The target is the flagellar protein FliS from a Planctomycetaceae bacterium.

Target sequence: MKAHLKYQQNAIQSWMRIDMLLYIYDKTVQYTQTGIQLIESGRTQELPMARLQLQKAIVVITDGLDQDGGELPMNIRRLCLFILDLIRGESATDWKTALELLTELREGFQSIEQEARELECRGVIRGLDPVRG

Starting nanobody binder, numbered sequentially along the chain: QVQLVESGGGLVQAGGSLRLSCGASGTIFNVLGTGWYRQASGKQRELVASINLFGATKYADSVKGRFTISRDNAKNTVYLQMNSLKPEDTAVYYCKALILDDDTARHYWGQGTQVTVSS

Here is the predicted structure of the unmutated complex.
Amino acid sequence: MKAHLKYQQNAIQSWMRIDMLLYIYDKTVQYTQTGIQLIESGRTQELPMARLQLQKAIVVITDGLDQDGGELPMNIRRLCLFILDLIRGESATDWKTALELLTELREGFQSIEQEARELECRGVIRGLDPVRG
Amino acid sequence: QVQLVESGGGLVQAGGSLRLSCGASGTIFNVLGTGWYRQASGKQRELVASINLFGATKYADSVKGRFTISRDNAKNTVYLQMNSLKPEDTAVYYCKALILDDDTARHYWGQGTQVTVSS
């Protein structure tokens, strides 16, 4: 594959991953908050649907990780597997731990999105909207 | 088993500086996030500064511009540079880290280091 074609493919994939991951992380936080509310209100019969939605979103995150991307993607994958274990039960404490972890991941990706948009505005990468200052 | 160890605390006069260090023993200090917290006598523990797994930092309003959190991955150490210290900064300072240990993620706390700022 010629170098400029590989570069264009990587830029497109990076844009789609960032935008899609931010949306998915927002959803994981929302689904986890829903699960906590169901547990604390005693509506645990409704928890399996919230768990399934959360599980599907976490799988999307892990499937989108670059397995050759070094320590950061590997650590995100390991964290996601731990979160999947936390949400298997009905422990409000475990679900709150999952919420804390997913919130940290979302905040981290938000900082990357801002940096990536600034790089796009400077012409370093393509496929992202410019950051409004 | 991971243990967090703080160092660098002590007595300093107002306007002075201290540098706190937090290192992990027994394992590689590979974290999703690290934070410094402090607890003054009779008060609740509060966040002072944090750095996430992507390197983004947060600071309490009371320390912005005076404190700097940083990480040295080669030494598995997180630092808190504290400049322009005030008597209200007097507290026990704790390191908190989210650490991956095989296939579990856990928060660990250090034992704390005393910082005393005299007027």

All structures and effects on binding described here are computed, not measured.

The L53G+F54L+D102F variant's predicted affinity for the target falls sharply. In the starting binder, Leu53 and Phe54 of CDR2 both lie against target Leu72, and Phe54 also covers target Ile76, Gly108, Phe109 and Ile112. In CDR3, the Asp102 backbone hydrogen-bonds to target Arg78. The variant cannot be placed reliably. Lost nonpolar bulk in CDR2 is a plausible cause, though no swap is isolated.

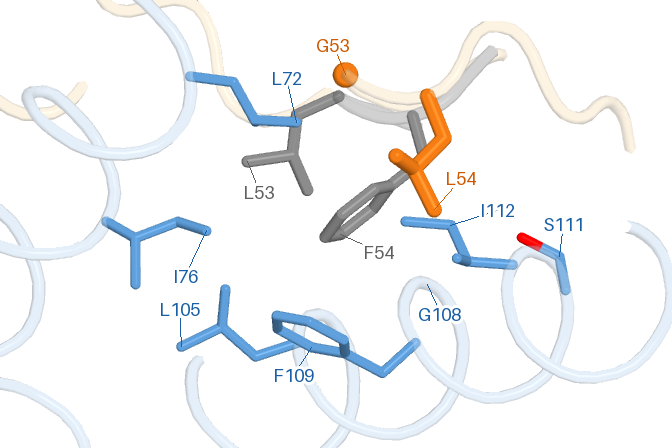
L53G and F54L laid onto the earlier pose near target Leu72, Ile76 and Phe109, with old side chains gray, new ones orange and target residues blue. Here and below, any dashes link polar atoms that lie close in one sampled model; the text follows the consensus of the predictions, so the two can differ.

The starting binder is changed by N52S, with no net effect on predicted binding. Asparagine and serine alike only graze target Gly108, and binder Phe54 loses its contact with target Leu72. A smaller polar side chain seems tolerated, but Asn52 stays.

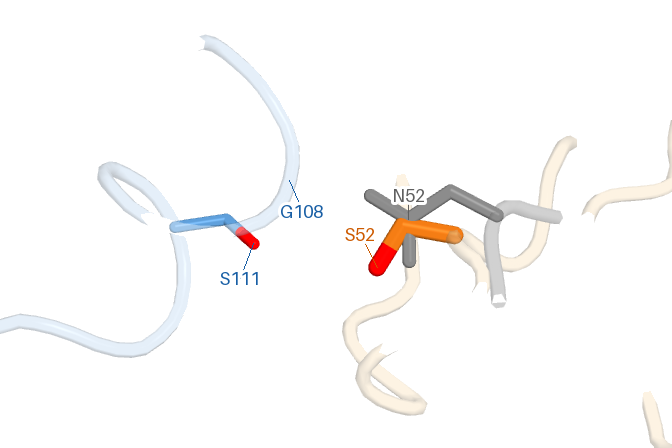
N52S beside target Gly108 and Ser111.

L32D+L98Q+D101S is likely a major setback. Binder Leu32, in CDR1, rests against target Asn75 and Leu79, while Leu98, in CDR3, meets target Leu101. Binder Asp101 has no steady partner. The variant's pose is uncertain, but polar groups facing target leucines would probably shed water without gaining hydrogen bonds in return.

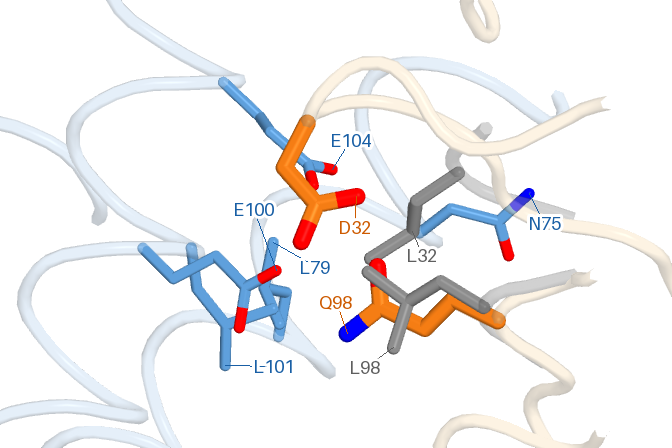
L32D and L98Q laid onto the earlier pose near target Asn75, Leu79 and Leu101.

The T104P variant's computed affinity drops steeply. Binder Thr104 lies against target Phe82, and with proline no dependable pose emerges. Proline restricts the backbone and removes its amide hydrogen, so it may distort this part of CDR3.

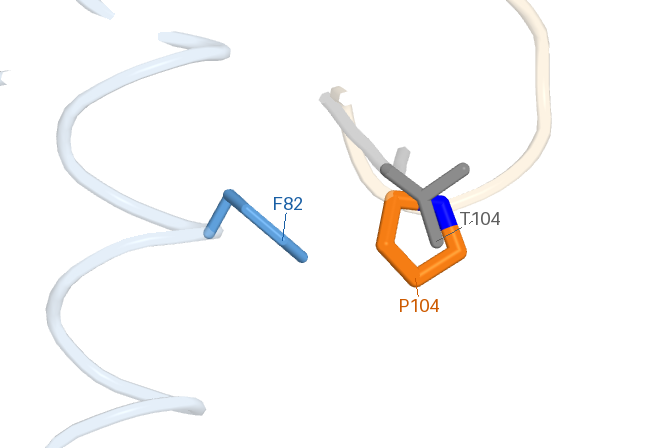
T104P laid onto the earlier pose beside target Phe82.

The binder is changed by F54I, and predicted binding is impaired. The aromatic ring spans the nonpolar patch around target Gly108 and Phe109, whereas isoleucine's contacts cannot be assigned with confidence. Hydrophobicity alone seems insufficient: a broad, flat ring may better fill the space over a helix glycine.

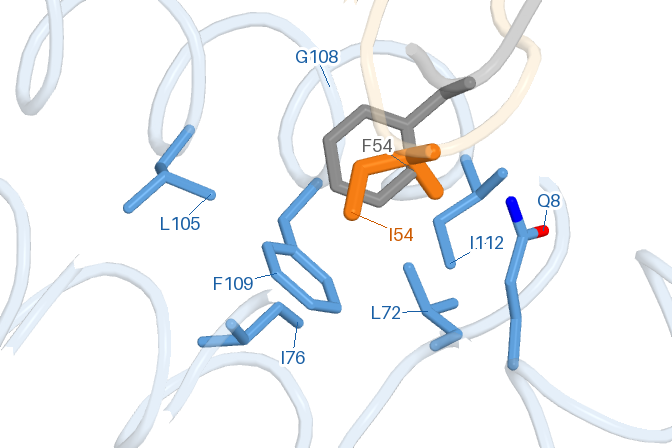
F54I among target Leu72, Ile76, Gly108, Phe109 and Ile112.

L32K+L53I+A105P is predicted to be a setback. The original binder residues meet target Asn75 and Leu79 (Leu32), Leu72 (Leu53) and Phe82 (Ala105), and the variant has no clear placement. A charge beside target Leu79 or a proline in CDR3 could be responsible, but the effects cannot be separated.

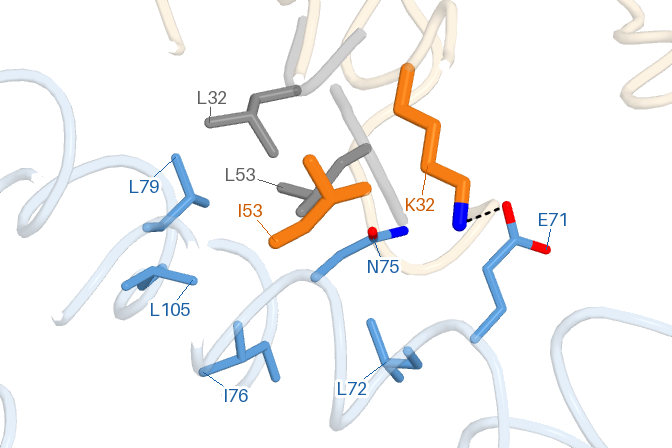
L32K and L53I near target Leu72, Asn75 and Leu79.

The L98V+L100N variant's modelled affinity decreases greatly. The binder's leucines contact target Leu101 and Arg78, respectively, while the positions of their replacements are unresolved. Valine is shorter and asparagine is polar, so both may weaken nonpolar packing. The starting binder remains the best design so far.

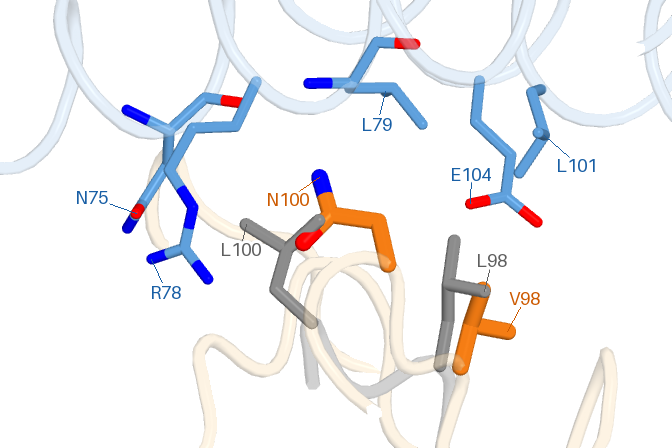
L98V and L100N laid onto the earlier pose near target Arg78 and Leu101.

The binder is changed by D102E, and what follows is stronger predicted binding. The backbone hydrogen bond to target Arg78 gives way to a glancing contact, while binder His107 gains a hydrogen bond to target Glu100. The local contacts do not explain the gain, which may come from a shift in the loop. Glu102 is carried forward.

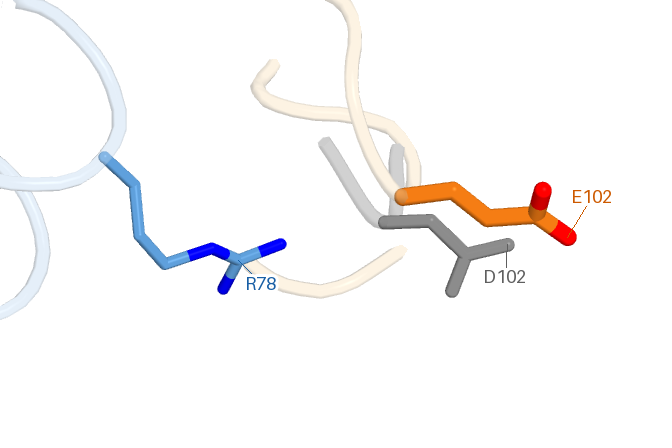
D102E beside target Arg78.

N30T+T104V is likely an improvement on that design. Binder Asn30 hydrogen-bonds to target Asn75, whereas Thr30 bonds to target Arg78. Binder Val104 keeps the contact with target Phe82, with a methyl in place of a hydroxyl that may better suit the ring. Binder Leu53 and Leu100 lose contacts with target Leu72 and Asn75, respectively. Either swap could supply the benefit, and both are kept.

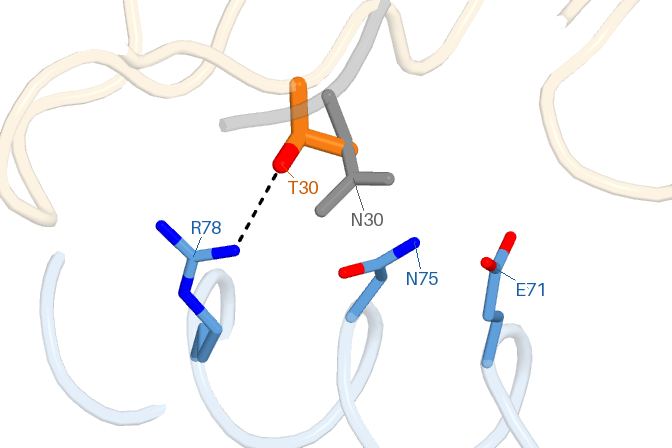
N30T near target Glu71, Asn75 and Arg78.

The N52F+L98S variant's predicted affinity falls far below that of the best design so far. In that design, binder Asn52 hydrogen-bonds to target Ser111, and binder Leu98 still meets target Leu101. The variant's pose is unreliable, but a phenyl ring cannot supply that bond, and serine offers little nonpolar surface.

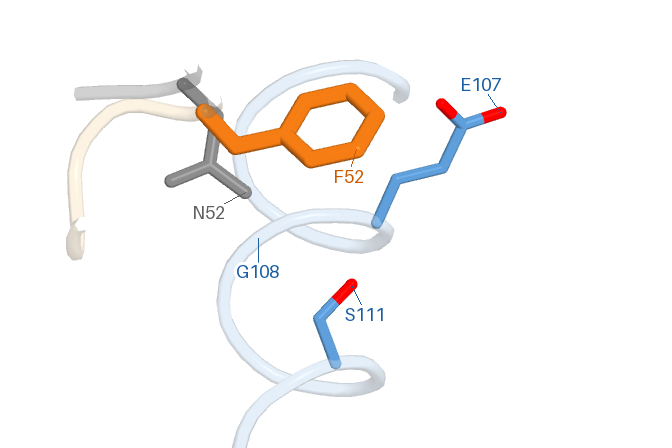
N52F near target Glu107, Gly108 and Ser111.

The binder is changed by I28D+G33A+L53I, and computed binding is enhanced. Binder position 28 has no steady contact before or after, Ala33 newly brushes target Glu104, and Ile53 retains leucine's contact with target Leu105. Nearby, binder Asn52 settles against target Gly108, and binder Phe54 against target Leu105. Closer seating of CDR2 may explain the gain, though no single swap can be credited. All three join the best design so far.

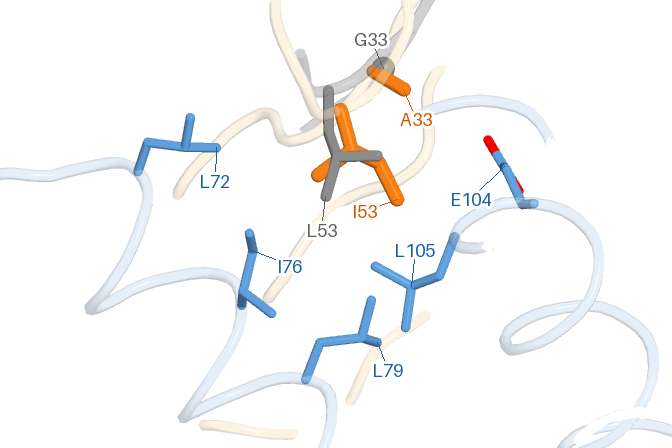
G33A and L53I near target Ile76, Glu104 and Leu105.

L98K is likely a severe setback. The binder's lysine gives up leucine's contact with target Leu101 and forms salt bridges with target Glu100 and Glu104. Contacts shift elsewhere too: binder Ile53 moves from target Leu105 to Asn75, and binder Asn52 no longer sits against target Gly108. The new charge pairs apparently cannot repay the disturbed packing, so Leu98 stays.

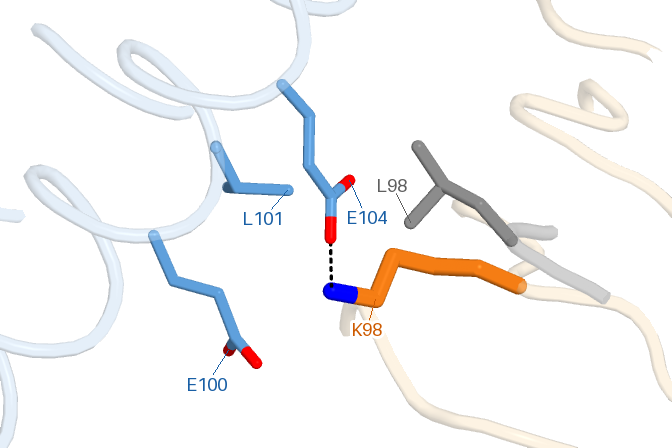
L98K beside target Glu100, Leu101 and Glu104.

The T30I+F54V+A105G variant's expected affinity decreases sharply. The swaps remove the hydroxyl that bonds to target Arg78, the ring over target Gly108 and the methyl against target Phe82. No trustworthy pose remains, and any of these losses could contribute.

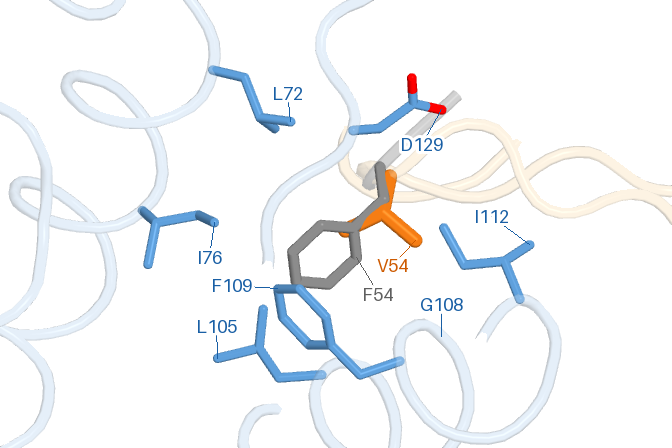
F54V among target Ile76, Leu105, Gly108, Phe109 and Ile112.

The binder is changed by L100Q+D103L+V104L, and predicted binding suffers greatly. Binder Gln100 stays against target Arg78 and adds a hydrogen bond to its backbone, while binder Leu104 still meets target Phe82. However, the salt bridge from binder Asp103 to Arg78 disappears, leaving Leu103 to skim Phe82, and binder Thr30 also loses its bond to Arg78. Losing these polar partners probably outweighs the new bond.

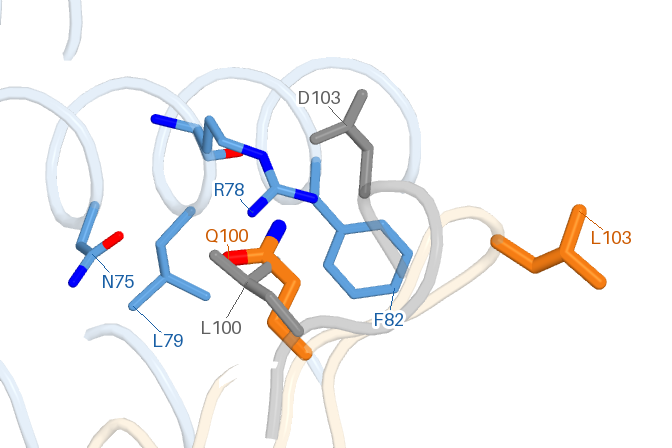
L100Q and D103L near target Arg78 and Phe82.

L100D+A105L is predicted to be a large setback. Binder Leu100 and Ala105 lie against target Arg78 and Phe82, respectively, and the variant cannot be positioned with confidence. Although aspartate could pair with arginine, this site may need nonpolar contact, or leucine may crowd the space that alanine fits.

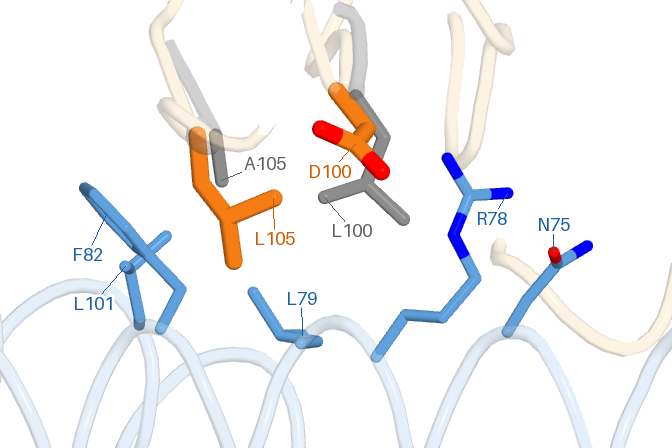
L100D and A105L laid onto the earlier pose near target Arg78, Leu79 and Phe82.

The N52T+F54Y+D103Y variant's modelled affinity is greatly reduced. The swaps alter the binder's hydrogen-bond partner for target Ser111, add a hydroxyl to the ring in the nonpolar patch and remove the charge that pairs with target Arg78. Without a reliable pose, their shares of the loss are unknown.

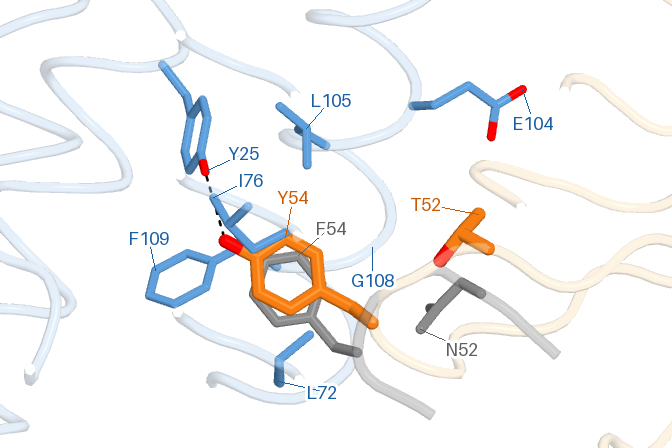
N52T and F54Y near target Ile76, Leu105, Gly108 and Phe109.

The best design overall carries I28D+N30T+G33A+L53I+D102E+T104V. It has a confidently modelled interface and is predicted to bind far better than the starting binder.

Final sequence: QVQLVESGGGLVQAGGSLRLSCGASGTDFTVLATGWYRQASGKQRELVASINIFGATKYADSVKGRFTISRDNAKNTVYLQMNSLKPEDTAVYYCKALILDEDVARHYWGQGTQVTVSS

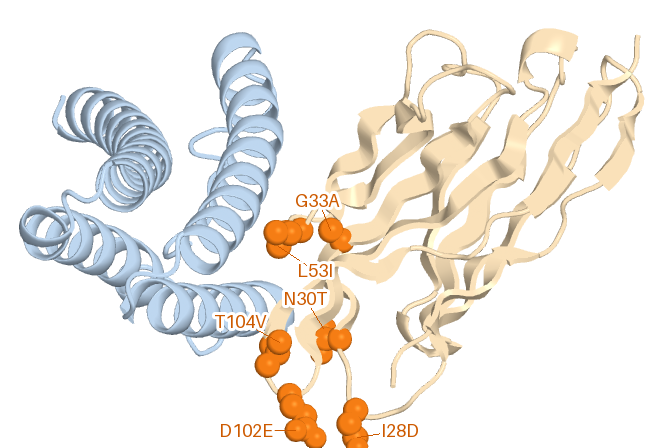
The final complex, with the target pale blue, the binder pale orange and side chains that differ from the start as orange spheres.

The predictions favor a binder that covers the target's helices with well-fitted nonpolar side chains. Binder position 54 prefers phenylalanine for the patch of target Ile76, Leu105, Gly108, Phe109 and Ile112, with binder Ile53 alongside. Binder position 98 prefers leucine against target Leu101. Leucines at binder positions 32 and 100, facing target Leu79 and Arg78, and compact Val104 and Ala105, facing target Phe82, also appear suitable, although that evidence comes from combined swaps.

Around this core, the favored design pairs binder Thr30 and Asp103 with target Arg78, binder Asn52 with target Ser111, and binder His107 with target Glu104. Glutamate is favored at binder position 102 despite little direct contact. The predictions argue against smaller aliphatic residues at binder position 54, proline at 104, stripping target Arg78 of its polar partners, and trading core leucines for polar or charged residues, even when a new salt bridge forms.